The target is a chaperonin from Potamoivirus, possibly a single domain of it: MLTEQSVIDQITVLEDGQIQVRRANKVLRDGVVIAKEYHRHVVFPGADLSKEDARVQLVGQVLHTPEVVAVYEVAMAPVEKTK

The starting antibody Fv, with heavy (HC) and light (LC) chains each numbered sequentially: VH: EVQLEESGPELVKPGASVKISCKASGYDLTEYFSNWLRQKPGQGLEWIGWVYRGVIYINEKFKDKATLTADTSSSIVYMHLSSLTSDDNAVYFCTRHPAGDGIEYWGEGTLLTVSS VL: DILMTQTPLSLPVSLGDQASISCRSSQSLLFSNGINYLEWYLQKPGQSPTLLIYKASNRASGVPDRFSGSGSGTDFTLKISRVEAEDLGVYYCFQDESLPNTFGAGTKLEVK

Structure prediction before any mutation:
């Protein structure tokens, strides 16, 4: 009997606050995993969390503070001359 | 253990510039926000800006007055103030805090006096 | 810029009284993660400011439980259940929700 599962099996936070999310898509025969594929996406500081997995939401709610979002956004701005 | 040592009091003439330093010890400068704030005599607190891992933000009010830099190898944060007038008379604080939390560590302040 | 309005600006009390200080912001301090980025600071005479409350209601390390913060959105309150002599000074609210970060004008807590 073949069944399918899809689960978030890895959540990784990068130095700049990006959250890398890995989904494992599994095929099972009689409860034993026989095939597995990975899909990855990134949640940036300031991104909408409302449609993410509950654990991804918790990580983002704690780590994507206004200051982390602000640093990320300032780093993306055009460089001005400084001396 | 954690210490923020600001440079000493400054007495300067109008039109001059000054560079105030803040020596950070007991922690890794790159892991925390370093802020600068000021307080004019008998007045409230004003936020000037921060430095975090090479990213700098200056309050628009101070964009033509203050320039922030950091030297991570020596663990010193600097604020350069230009075109000084008596309106710049204040105590200038350096501070640090982790992202998302409040400012728990404050320097003793640097008194700046611009003589007329 | 978010304007922070504190009331009252001066609060004379007798020691042992309850004190209550209001801070109102011109825009919501409730960030998209469900947290209010509002802080309270005390500056005692001749000293640097010290952190009392962060995220509207969390006491900083070493702050006595007679201090409590409450509120959400645009209206926040700091309460001191029983004022002690060491609590005298100027109280500032501060928002860290958006740049530039801004302070209220301060509330001076003093003995009648």
């Amino acid at each position: 009997m073949l069944t399918e599962q899809s689960v978030i099996d890895q959540i990784t936070v990068l130095e700049d606050g990006q959250i890398q999310v890995r989904r494992a898509n599994k095929v099972l025969r009689d409860g034993v995993v026989i095939a597995k594929e990975y899909h990855r996406h990134v949640v940036f500081p300031g991104a909408d969390l409302s449609k993410e997995d509950a654990r991804v939401q918790l990580v983002g709610q704690v780590l994507h503070t206004p200051e982390v979002v602000a640093v990320y956004e300032v780093a993306m701005a055009p460089v001005e001359k400084t001396k | 253990e954690v210490q923020l040592e600001e440079s000493g009091p400054e007495l300067v003439k109008p039109g001059a510039s000054v560079k105030i330093s803040c020596k950070a010890s007991g922690y890794d400068l790159t892991e925390y926000f370093s802020n600068w704030l000021r307080q004019k005599p008998g007045q409230g607190l004003e936020w000037i800006g921060w430095v975090y891992r090479g990213v700098i933000y200056i309050n628009e009010k101070f964009k033509d007055k203050a320039t922030l830099t950091a030297d991570t190898s020596s663990s010193i944060v600097y604020m350069h103030l230009s075109s000084l007038t008596s309106d710049d008379n204040a105590v200038y604080f350096c501070t640090r805090h982790p992202a998302g939390d409040g400012i728990e560590y404050w320097g003793e302040g640097t008194l700046l006096t611009v003589s007329s | 810029d978010i304007l922070m309005t504190q009331t009252p600006l001066s609060l004379p009390v007798s020691l042992g009284d309850q004190a209550s200080i209001s801070c109102r912001s011109s825009q919501s301090l409730l960030f998209s993660n469900g947290i209010n980025y509002l802080e309270w600071y005390l500056q005692k005479p001749g000293q640097s400011p010290t952190l009392l409350i962060y995220k509207a209601s969390n006491r900083a390390s070493g702050v006595p439980d007679r201090f409590s913060g409450s509120g959400s959105g645009t209206d926040f309150t700091l309460k001191i259940s029983r004022v002690e002599a060491e609590d005298l000074g100027v109280y500032y609210c501060f928002q860290d929700e958006s740049l530039p970060n801004t302070f209220g004008a301060g509330t001076k807590l003093e003995v009648k």

All structures and effects described here are predictions, and none rests on a binding measurement.

The first candidate is HC H97S + LC S32T + LC I35V, and its predicted outcome is weaker engagement of the target. HC H97 originally hydrogen-bonds to target E67, while neither LC residue makes lasting contact. Serine may be too short to reach the carboxylate, but the candidate cannot be docked reliably, so the cause is uncertain. The starting design remains the baseline.

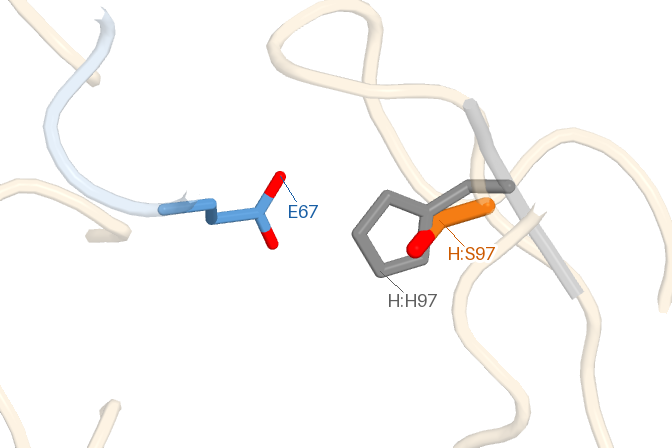
HC H97S overlaid on the baseline pose near target E67, with the old side chain gray, the new one orange and the target blue. Only one of the repeated predictions is pictured each time, with dashes for its possible hydrogen bonds; a bond that most other predictions lack is treated as absent in the text.

For HC A99H + LC S32T + LC D96T, the modelled interface binds better. In CDR-H3, an alanine that only grazed the target becomes a histidine that rests against target L63, T65 and V68 and hydrogen-bonds to T65. In CDR-L3, threonine removes a negative charge beside target E67. LC T32 makes no lasting contact. Better filling and less repulsion plausibly both help, and all three replacements enter the baseline.

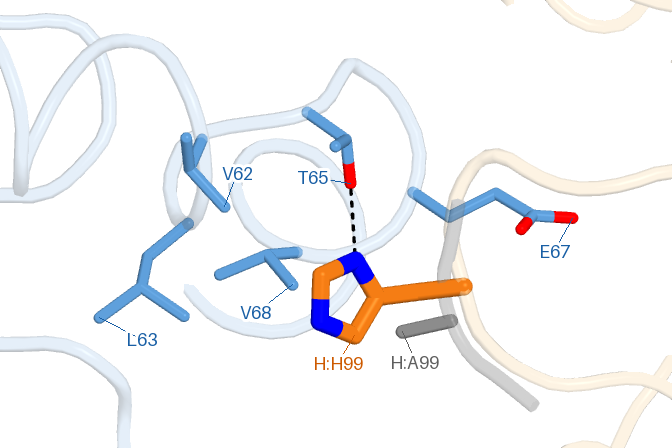
HC A99H with target V62, L63, T65, E67 and V68.

Computed for HC H97R + LC F31V + LC N101H: essentially unaltered binding. The arginine forms a salt bridge with target E67, which LC 101 only brushes before and after. However, LC V31 keeps just P66 of the target patch T65, P66 and V69 that phenylalanine covered, and HC H99 loses its hydrogen bond. Gains and losses may cancel, and the baseline stands.

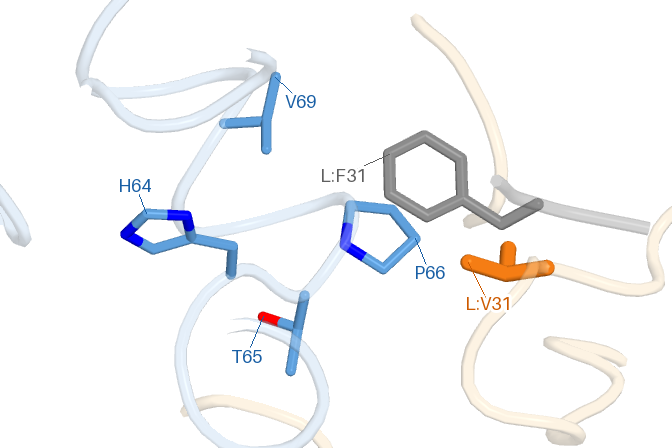
LC F31V with target H64, T65, P66 and V69.

The binder with HC Y57F + LC Y37F + LC L99Y is a stronger predicted hit than the baseline. HC F57 lies against target A70 and V74, where tyrosine merely skimmed V74. LC F37 extends its contact from target P66 to T65, and LC Y99 stays on A70. Nearby, LC N33 gains a hydrogen bond to the target H64 backbone and LC I35 reaches Q61, although HC H99 loses its packing against T65. Aromatic rings seem to suit these small, largely nonpolar side chains, and the set is carried forward.

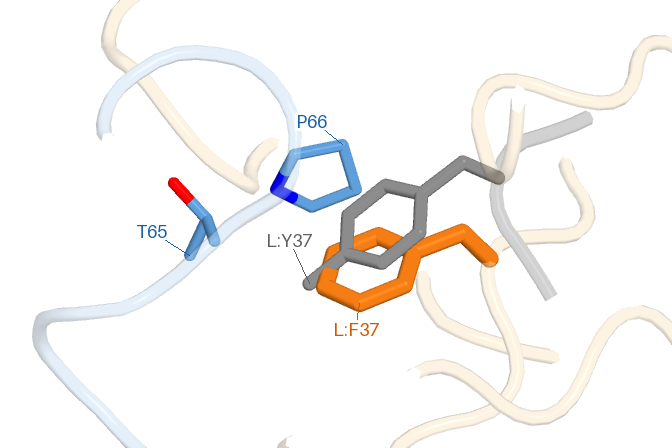
LC Y37F with target T65 and P66.

The predicted outcome of HC Y52M + HC R53N + LC F37I is a large loss. In the baseline, HC Y52 covers target V71, HC R53 lies at the edge of E15, and LC F37 covers T65 and P66. Removing both rings may cost broad contact surfaces, but no dependable complex emerges to test that reading. The candidate is dropped.

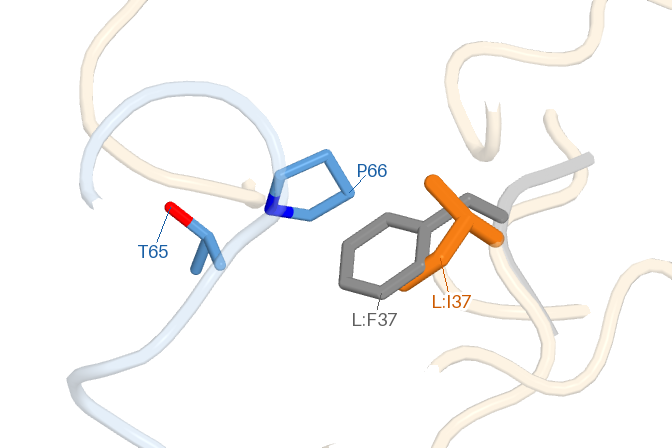
LC F37I with target T65 and P66.

For LC E97T, the interface is expected to bind better. Both side chains only graze target P66, so the contacts do not explain the gain. Removing another negative charge from the loop near target E67 may help. The replacement joins the baseline.

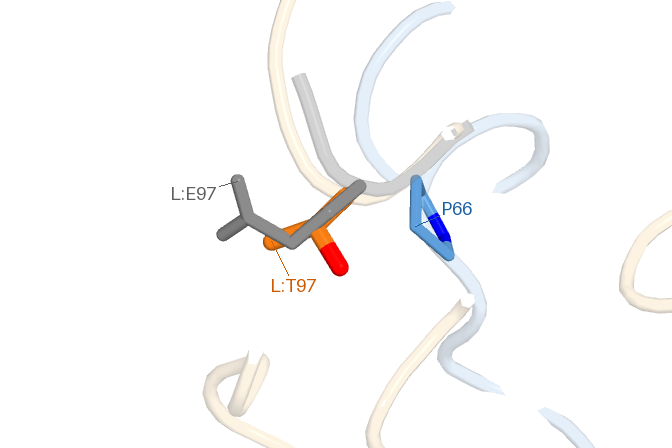
LC E97T with target P66.

Computed for HC Y52D + HC G100V: much weaker binding. Aspartate gives up the tyrosine's contact with nonpolar target V71. Valine meets target V62, but the glycine's backbone hydrogen bond to E67 disappears, as does the bond from HC H99 to T65. A branched side chain may distort CDR-H3 here. Neither replacement is kept.

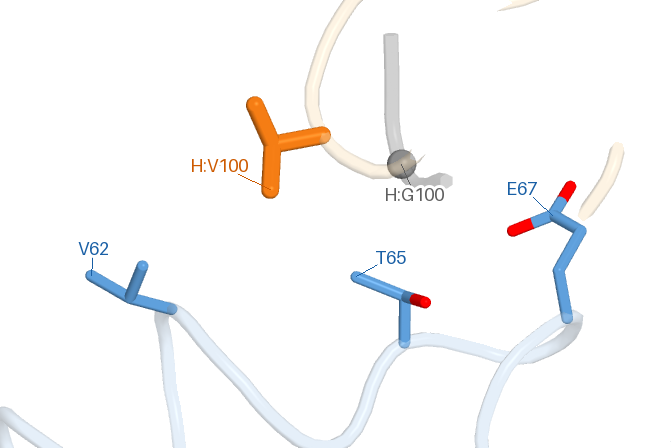
HC G100V with target V62, T65 and E67.

The binder with HC I58Y + HC P98H is a stronger hit in the prediction. Neither position holds a lasting contact before or after, and a salt bridge from HC R53 to target E15 is lost. The contacts leave the gain unexplained, though replacing proline could alter how CDR-H3 settles. Both replacements pass into the baseline.

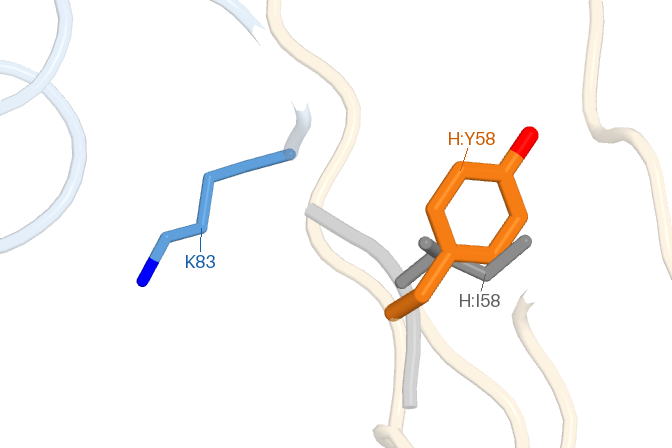
HC I58Y with target K83.

The modelled outcome of HC F33Y + LC T32Y + LC F37W is a steep loss of engagement. HC 33 still meets target E67 and V71, LC 37 still meets T65 and P66, and LC 32 goes from skimming a target loop to resting on its G46. Yet the binder shifts position, suggesting that the added bulk fits poorly. The baseline is retained.

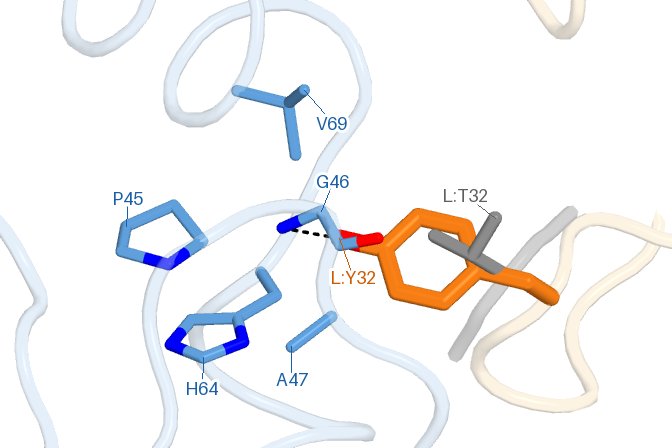
LC T32Y with target P45, G46, A47, H64 and V69.

For HC I56A + HC F57Y + LC T32S, the interface is predicted to bind about the same. HC 56 stays clear of the target, LC 32 remains peripheral, and HC Y57 keeps the contacts with target A70 and V74. The two reversions suggest that the earlier gains owed little to HC Y57F or LC S32T. The baseline is unchanged.

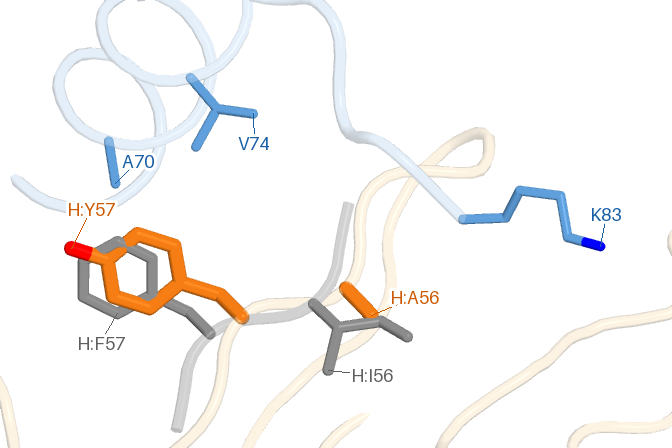
HC F57Y and HC I56A with target A70, V74 and K83.

Computed for HC F33W + HC I56V: no appreciable change in binding. Tryptophan spans target E67 and V71 as phenylalanine does, and HC 56 again makes no lasting contact. The larger ring appears tolerated without adding anything, and the candidate is not adopted.

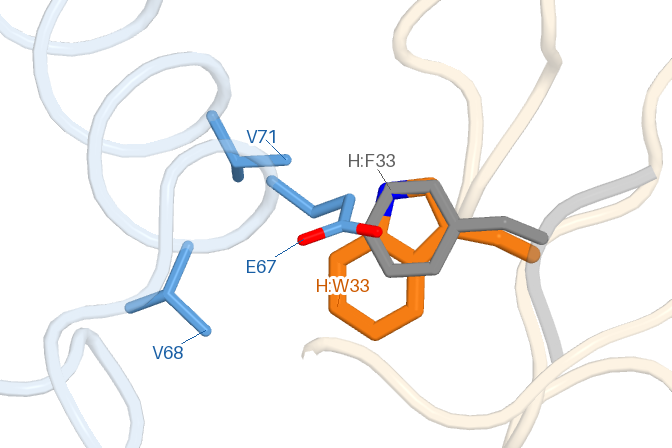
HC F33W with target E67, V68 and V71.

The binder with HC F33R + HC H99F + LC F31I is a far weaker predicted hit. It removes the HC ring over target E67 and V71, the histidine that hydrogen-bonds to T65, and the LC ring over T65, P66 and V69. Phenylalanine cannot supply that bond, but without a reliable model the loss cannot be apportioned. The baseline stands.

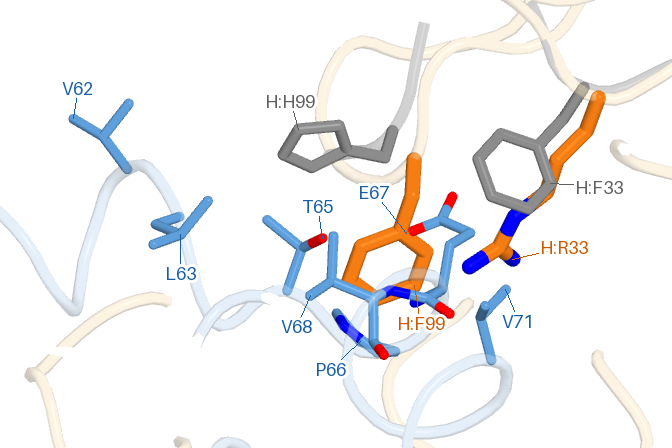
HC H99F and HC F33R overlaid on the baseline pose, with target V62, L63, T65, P66, E67, V68 and V71.

The predicted outcome of HC I56W is little or no change. Like isoleucine, tryptophan finds no lasting partner on the target. Together with the alanine and valine results, this suggests that size matters little here. Isoleucine stays.

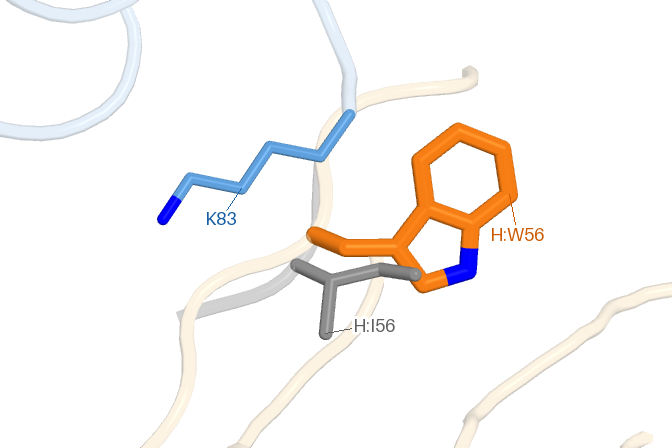
HC I56W with target K83.

For LC F31Y + LC T96W + LC Y99F, the modelled interface binds much worse. LC Y31 loses target V69, while LC W96 spreads over T65, P66 and E67, and LC F99 adds P66 and E67 to its contact with A70. HC H97 gains packing against E67, but the hydrogen bonds from HC H99 and G100 vanish. The new LC contacts may crowd out CDR-H3, and the candidate is set aside.

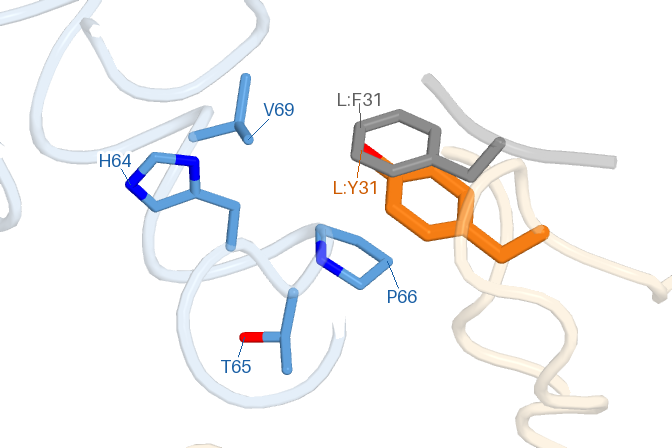
LC F31Y with target H64, T65, P66 and V69.

Computed for HC F33R + HC G100W: far weaker binding. Arginine replaces the ring over target E67 and V71, and tryptophan replaces the glycine whose backbone bonds to E67. No trustworthy complex results. Each position has changed in another sharply weaker candidate, so either could be responsible, and neither replacement is kept.

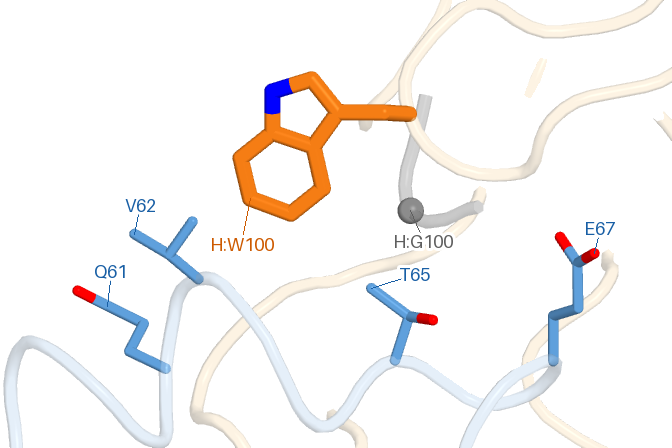
HC G100W with target Q61, V62, T65 and E67.

The best design carries HC Y57F + I58Y + P98H + A99H and LC S32T + Y37F + D96T + E97T + L99Y. It is predicted to bind far better than the start, with moderate confidence in the modelled interface.

Its sequence: VH: EVQLEESGPELVKPGASVKISCKASGYDLTEYFSNWLRQKPGQGLEWIGWVYRGVIFYNEKFKDKATLTADTSSSIVYMHLSSLTSDDNAVYFCTRHHHGDGIEYWGEGTLLTVSS VL: DILMTQTPLSLPVSLGDQASISCRSSQSLLFTNGINFLEWYLQKPGQSPTLLIYKASNRASGVPDRFSGSGSGTDFTLKISRVEAEDLGVYYCFQTTSYPNTFGAGTKLEVK

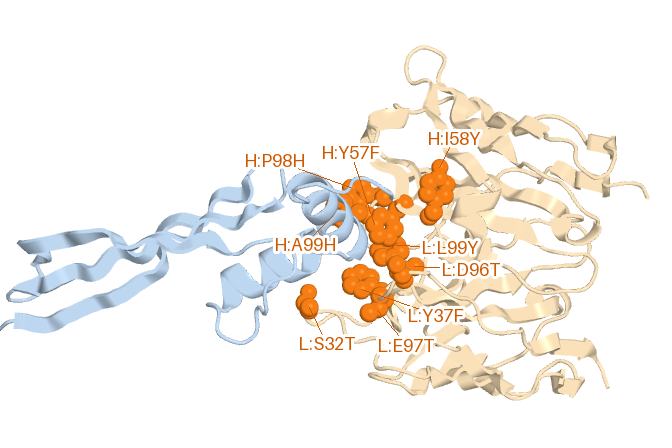
The whole final complex, with the target pale blue, the binder pale orange and side chains that differ from the start as orange spheres.

The predictions favor a binder that covers the largely helical target stretch from Q61 to V74 with aromatic rings around a polar center. HC F33, W50, Y52 and F57, together with LC Y99, cover target A70, V71 and V74, while LC F31 and F37 cover T65 and P66. Target E67 takes hydrogen bonds from HC H97 and the HC G100 backbone. Histidine at HC 99 supplies both packing and a bond to target T65, and LC N33 holds the backbone at Q61 and H64. Small, neutral residues are favored at LC 96 and 97, whereas HC 56 accepts a wide range of sizes.

Although the evidence comes mostly from combined replacements, the predictions argue against acidic residues near target E67, charges in place of the rings over V71, bulk at HC 100, and larger LC side chains that disturb the pose or the hydrogen bonds of CDR-H3.